# Fitting a nanobody to Arabidopsis Mediator subunit 26a

A tryptophan sits among phenylalanine, leucine and valine side chains on the TFIIS N-terminal domain of probable mediator of RNA polymerase II transcription subunit 26a, from Arabidopsis thaliana. Together they form a hydrophobic patch bordered by charged residues. This domain is our target, and the binder is a 121-residue nanobody.

Target sequence: DEVMRIRDILSNKDDEKDSVLLESLRKLESMSMSVDILKDTEIGKAVNGLRRHSSDKISKLAKTLFAEWKRLVDQW

Starting nanobody: QVQLVESGGGMVQPGGSLRLSCAASGFLVFAYGMSWVRRAPGKGPEWVSVIQGFSGEISYADSVEGRFTISRDNAKNTLYLQMNSLKPEDTALYYCARDSSSNSPGELAYWGQGTQVTVSS

The predicted pose of the binder on its target:
């Protein structure tokens, strides 16, 4: 649903505006993520692709989210 | 306890296809780097492919790139290797292996028993 819609946006990153990517990442930041959601959607893969984005705002938030979610999965 | 069970091997003619499966238990395949490694007769182990855990990044050995596809089904906790355009030199015992930890790529700590793939006319 919402996580899957955002995943699809982020996976299409080369065709999306930076403002859309950043808004999408901020929406993800506000959500209560679970291991089941991360596993079922693979949103982590989509966010991983943004960690090397040329925009500092996008790459920094992507790195923060990825690290936070990886920690959640590692603890599970 | 960690278990890896490979299946899907068999005999096939050159140019043929096989899909190998690796049923995992005791851990989430999603969380760990998972590899296919093969051992041909009289040779040491050869890395074939890896899918990283949470990041999902995929890599292949040059000898199989374009012909083999690694994938996973997180709901079934199963790793796959789709092998197309098989050649006699692909003949080997194929192992599914897991990294030692979710943070430690490249050190393969857990192995299955292997499934035999034989490519011959």
């Amino acid at each position: 649903d919402e996580v899957m819609r955002i995943r699809d946006i982020l996976s299409n990153k080369d065709d999306e505006k930076d403002s859309v990517l950043l808004e999408s990442l901020r929406k993800l930041e506000s959500m209560s993520m679970s291991v089941d959601i991360l596993k079922d959607t693979e949103i982590g893969k989509a966010v991983n692709g943004l960690r090397r984005h040329s925009s500092d705002k996008i790459s920094k938030l992507a790195k923060t989210l990825f690290a936070e979610w990886k920690r959640l999965v590692d603890q599970w | 306890q960690v278990q890896l069970v490979e299946s899907g091997g068999g005999m096939v003619q050159p140019g043929g296809s096989l899909r190998l499966s690796c049923a995992a238990s005791g851990f989430l395949v999603f969380a760990y780097g998972m590899s296919w490694v093969r051992r041909a007769p009289g040779k040491g182990p050869e890395w074939v492919s890896v899918i990283q855990g949470f990041s999902g990044e995929i890599s292949y050995a040059d000898s199989v790139e374009g012909r083999f596809t690694i994938s996973r089904d997180n709901a079934k906790n199963t790793l796959y290797l789709q092998m197309n355009s098989l050649k006699p030199e692909d003949t080997a015992l194929y192992y599914c292996a897991r990294d030692s930890s979710s943070n430690s790529p490249g050190e393969l700590a857990y192995w299955g028993q292997g499934t035999q793939v034989t490519v011959s006319s």

All structures and binding outcomes here are computed, with nothing measured in the lab. Residues are numbered sequentially along each chain, without an antibody numbering scheme. Each variant mutates the running best, initially the starting nanobody, and is compared with it.

## CDR3 and the charged border

Binding of the target after S102I is predicted to deteriorate. This CDR3 serine hydrogen bonds to the target's D74 and, through its backbone, to K70. Isoleucine has no hydroxyl to offer, but the variant cannot be placed reliably on the target, so the cause is uncertain. The serine stays.

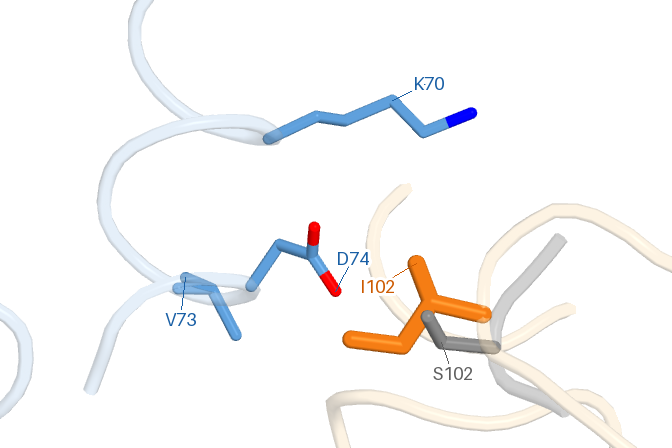
S102I beside target residues K70, V73 and D74, with the old side chain in gray, the new one in orange and the target's residues in blue. The close-ups each come from a single predicted structure, whose polar contacts are dashed; only those that persist from model to model count as bonds in the text.

Carrying N103G, the binder is expected to bind worse than the running best. The asparagine, next along CDR3, hydrogen bonds to the target's K70. Glycine removes the side chain and may loosen the loop, and either effect could explain why no clear binding arrangement emerges.

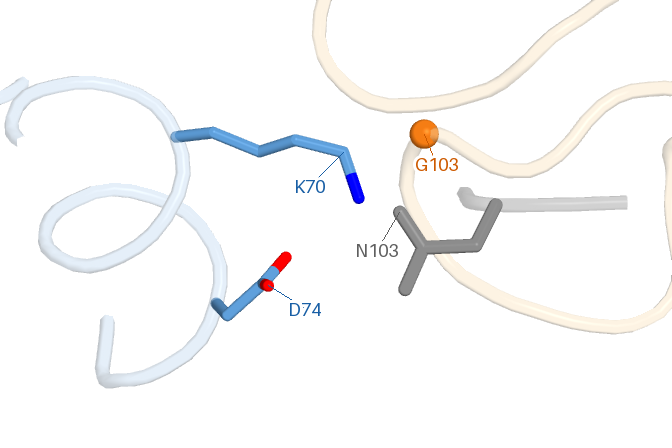
N103G with the target's K70 and D74.

## CDR2 and the hydrophobic patch

Introduced into the starting binder, G56W is probably a setback for predicted binding. The CDR2 glycine only grazes the target's K45. Tryptophan may be too bulky for that spot, although the modelled complex is too uncertain to show where its ring goes. The starting design remains the running best.

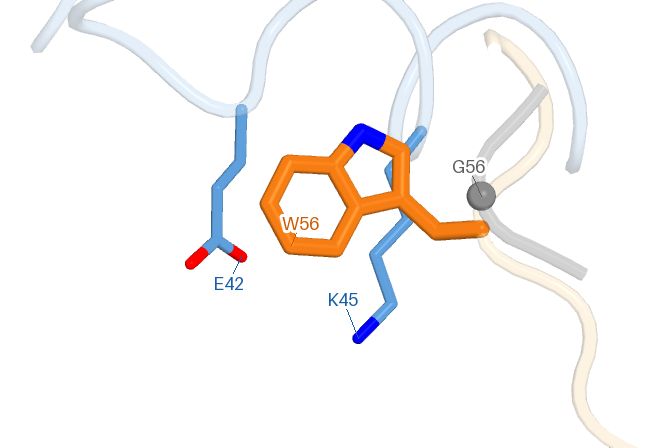
G56W near the target's E42 and K45.

For the F54L/G56A variant, the computed strength of binding grows greatly. The binder's F54 lies against target residues L38, G44, F66, W69, K70 and V73. Leucine keeps G44, F66, W69 and K70 while giving up L38 and V73, and the new alanine rests against the target's K45.

A smaller, more flexible hydrophobic side chain may fit the patch better, and a methyl group suits the hydrocarbon stem of a lysine. This variant alone cannot divide the credit. Both mutations go forward in the new running best.

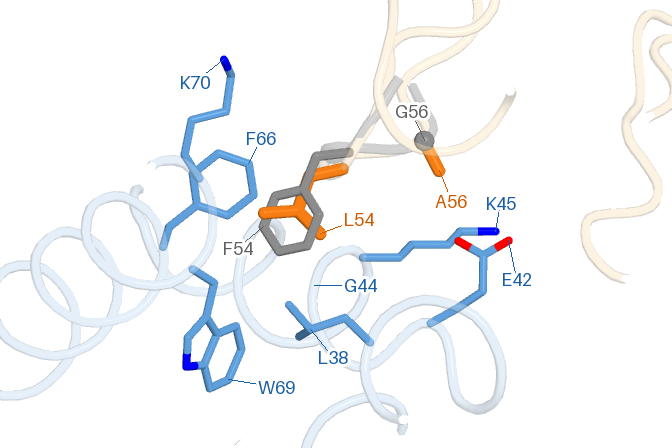
F54L/G56A among target residues L38, E42, G44, K45, F66, W69 and K70.

After L54S/S55N, predicted binding deteriorates sharply. In the running best, L54 covers the hydrophobic patch while S55 leans on the target's N48 and F66. The variant finds no dependable placement. Trading leucine for a small polar residue is a plausible cause, though the larger asparagine could contribute too.

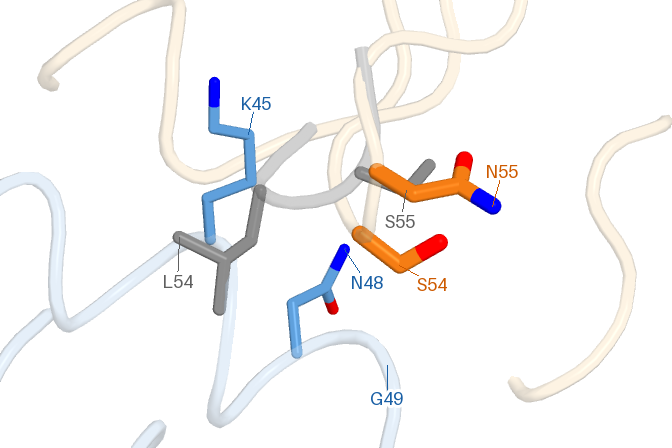
L54S/S55N with the target's K45, N48 and G49, the old binder laid onto the new pose.

## The loops in and around the patch

Carrying S102V, the binder is predicted to bind like the running best. In this background the serine only brushes the target's K70 and D74, so there may be little to lose. Valine packs against D74.

Elsewhere, the binder's A31 and L54 reach the target's V73, and L54 trades its contact with G44 for a backbone hydrogen bond to K45. The binder's N74 loses its bond to the target's K39 backbone. These shifts bring no clear advantage, and serine is retained.

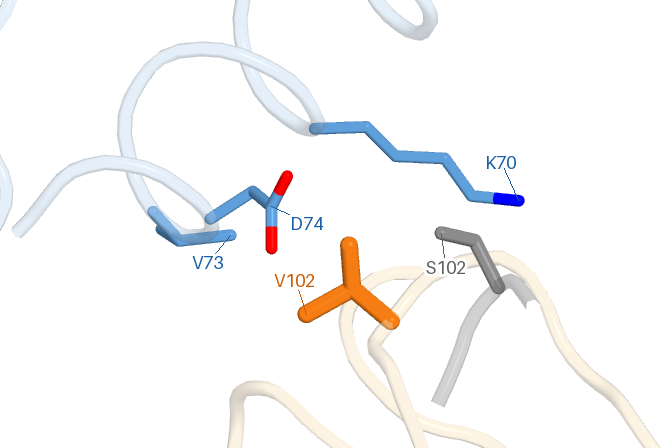
S102V alongside the target's K70, V73 and D74.

In CDR1, F30W is a major setback for modelled binding. The phenylalanine nestles against the target's L38, K39 and V73, whereas the tryptophan variant has no convincing bound structure. Both residues are aromatic, which suggests that ring size and shape matter here.

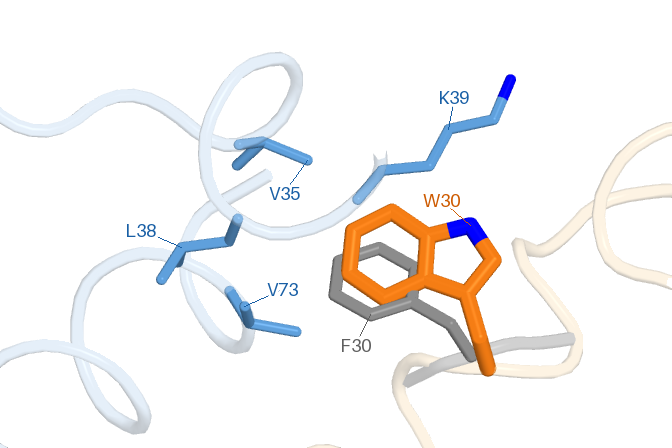
F30W with target residues V35, L38, K39 and V73.

For the S102Q variant, the predicted strength of binding persists. Where serine makes only glancing contact, glutamine lies against the target's D74 and hydrogen bonds to K70 through its backbone. There appears to be room for a longer polar side chain, but the running best is unchanged.

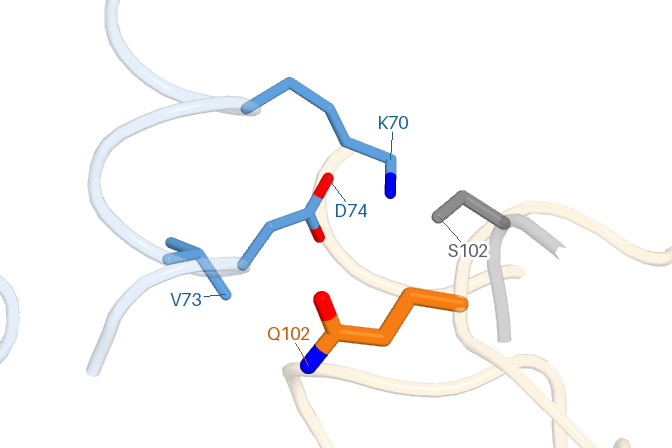
S102Q with the target's K70, V73 and D74, the old binder superimposed on the new pose.

Computed binding after A56R deteriorates greatly. Alanine fits against the target's K45, while the arginine variant cannot be positioned with confidence. A long, positively charged side chain beside a lysine could suffer from crowding, repulsion or both.

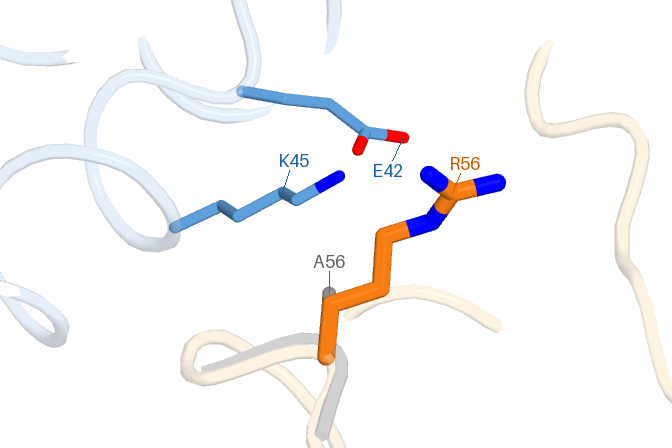
A56R beside the target's E42 and K45.

Carrying A31Y, the binder is expected to bind far worse than the running best. This CDR1 alanine just skims the target's V73, but a light contact need not mean spare room. Tyrosine may be too large, though there is no trustworthy pose to confirm a clash.

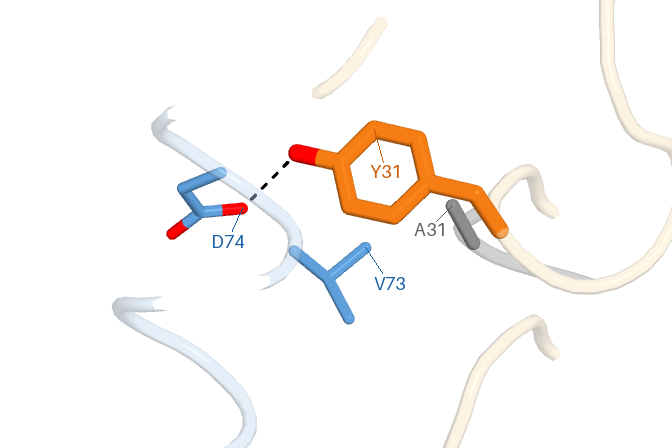
A31Y near the target's V73 and D74.

Introduced together, A56G/S102V is a neutral change for predicted binding and is not carried forward. Glycine nearly loses touch with the target's K45, while valine packs against D74. As with S102V alone, the binder's A31 and L54 meet the target's V73, and L54 leaves G44 and bonds to the K45 backbone.

Since S102V is also neutral by itself, the methyl group at position 56 seems dispensable here. By inference, F54L supplies most of the earlier gain from F54L/G56A.

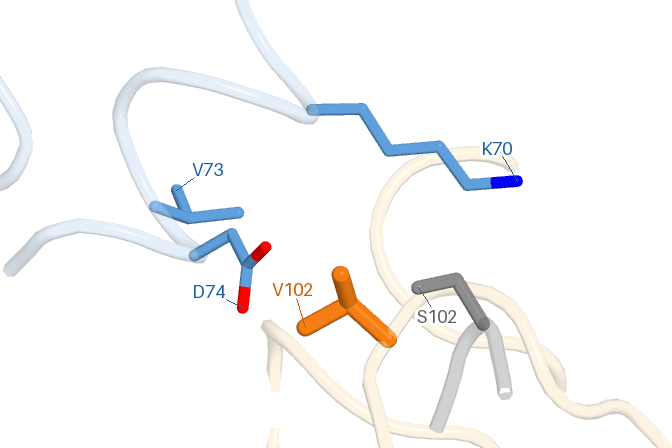
The S102V mutation with target residues K70, V73 and D74.

For the F30R/S102E variant, the modelled strength of binding shrinks drastically, and no well-defined complex emerges. Arginine replaces the ring that lies on the target's L38, K39 and V73, while glutamate brings negative charge near the target's acidic D74. Either could be harmful, and their effects cannot be separated.

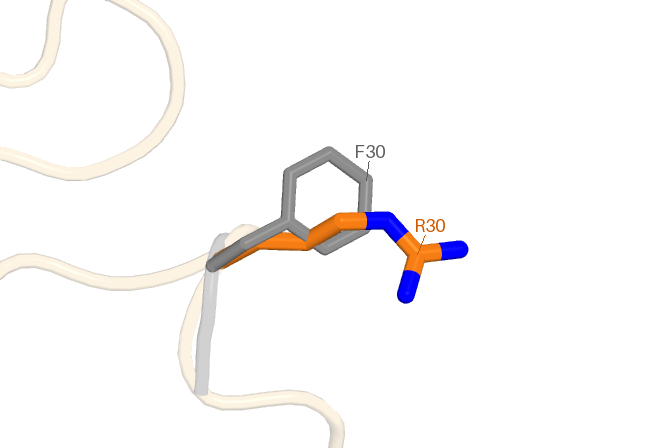
F30R, with the old binder laid onto the new pose and no target residue close enough to draw.

After Q52R/L54F, predicted binding deteriorates steeply, leaving the binder's placement uncertain. Its Q52, in CDR2, has no stable target contact, while L54 sits on the target's G44, F66, W69 and K70. The loss fits a preference for leucine over phenylalanine, but the added arginine could also disturb the loop.

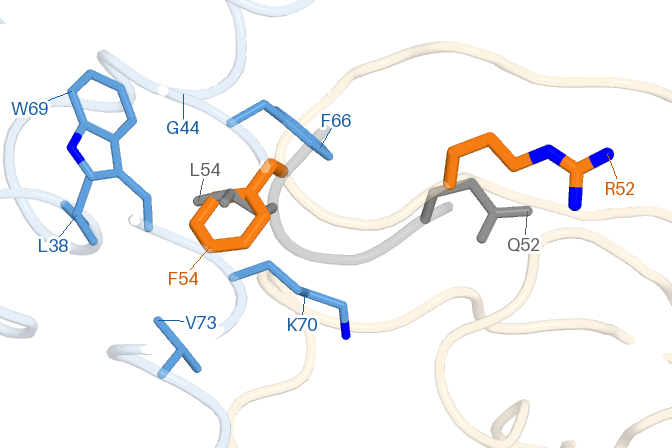
Q52R/L54F with target residues L38, G44, F66, W69, K70 and V73.

## The rim of the interface

Carrying L28F, the binder is computed to bind like the running best. Either side chain at this CDR1 position rests on the target's W76. The binder's A31 also gains contact with W76, while F30 slips off the target's V73. Pairing aromatic rings offers no evident benefit, so the mutation is set aside.

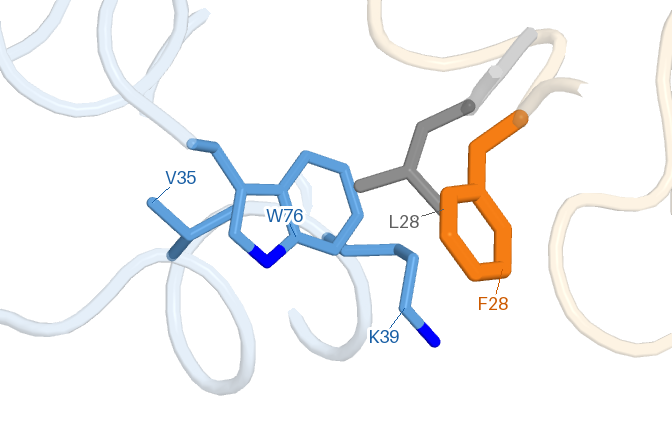
L28F beside the target's V35, K39 and W76.

Introduced into CDR3, S100R is an improvement for predicted binding and joins the running best. Neither serine nor arginine makes a lasting contact with the target, so contacts do not explain the gain. An effect on loop shape or overall charge is possible.

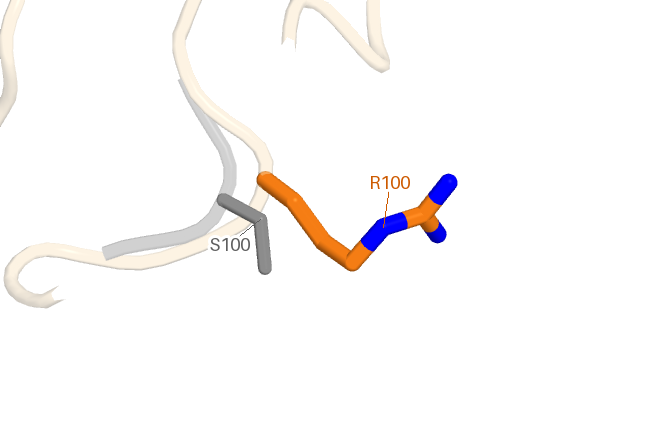
S100R, with no target residue near enough to be shown.

For the A56W variant, the expected strength of binding shrinks greatly, and alanine stays. Tryptophan keeps the contact with the target's K45 and adds E42. The binder's A31 and N74 pick up packing on the target's V73 and K39, respectively, and its Y32 hydrogen bonds to the target's D74.

Within CDR2, however, L54, S55 and E57 lose their respective packing on the target's G44, F66 and N48. The large ring may push the loop off its seat, a cost that new contacts elsewhere apparently cannot repay.

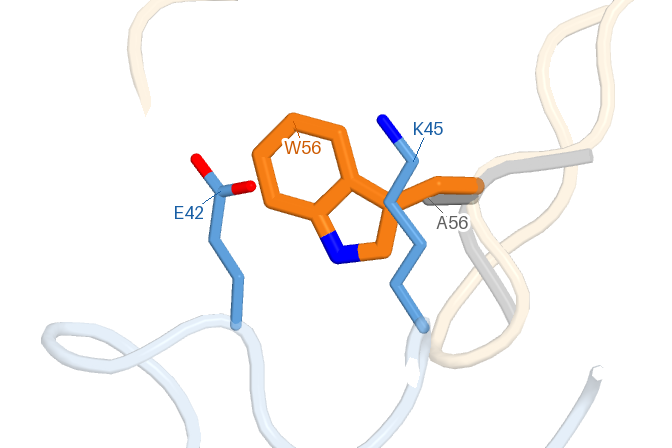
A56W with the target's E42 and K45.

Binding of the target after L28S is predicted to improve, and the mutation is kept. Like leucine, serine touches the target's W76. The binder's A31, L54 and N74 gain packing on the target's W76, L38 and K39, respectively. Meanwhile its F30 loses the target's V35 and V73, and S102 loses a hydrogen bond to K70. A smaller residue at the rim may let the neighbouring loops settle more comfortably.

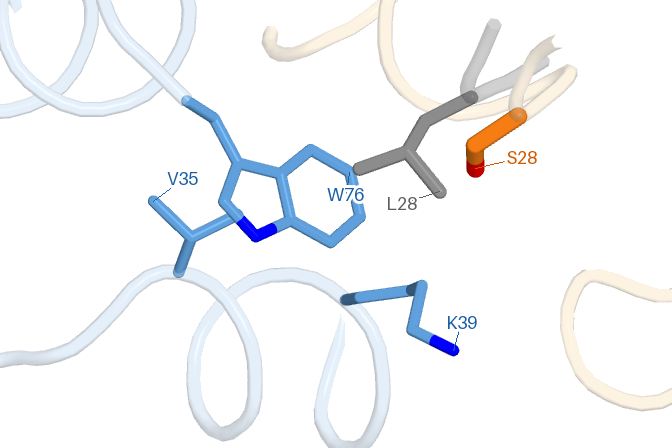
L28S near the target's V35, K39 and W76.

## The whole interface

The best design overall carries L28S/F54L/G56A/S100R and is predicted to bind far better than the start, with a confidently modelled interface.

Final nanobody: QVQLVESGGGMVQPGGSLRLSCAASGFSVFAYGMSWVRRAPGKGPEWVSVIQGLSAEISYADSVEGRFTISRDNAKNTLYLQMNSLKPEDTALYYCARDRSSNSPGELAYWGQGTQVTVSS

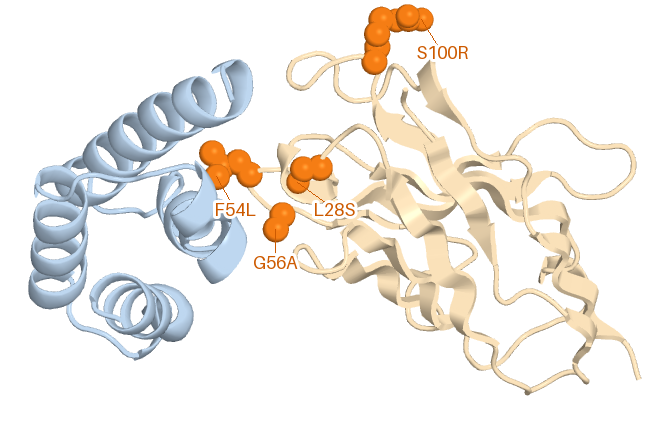
The final complex, with the target in pale blue, the binder in pale orange and the side chains that differ from the start as orange spheres.

The predictions favor a binder built around well-fitted hydrophobic side chains: leucine at 54 on the target's L38, G44, F66, W69 and K70, and phenylalanine at 30 on its L38 and K39. Small residues suit the surrounding positions, with serine at 28 and 55, alanine at 31, and alanine or perhaps glycine at 56.

Polar contacts line the border. The binder's N103 and S102 hydrogen bond to the target's K70 and D74. Asparagine is preferred to glycine at 103, while 102 accepts valine or glutamine in the F54L/G56A background, although isoleucine fares worse in the starting one. The binder's E57 and framework R72 form salt bridges with the target's R52 and E42, respectively, and framework N74 bonds to the target's K39 and E42, but these binder positions are untested. Arginine at 100 is favored without an obvious partner.

Above all, the predictions argue against bulky residues at 31 and 56, tryptophan at 30, and the combinations that replace L54 or put charges at 30 and 102. On this surface, they reward a side chain's fit more than its reach.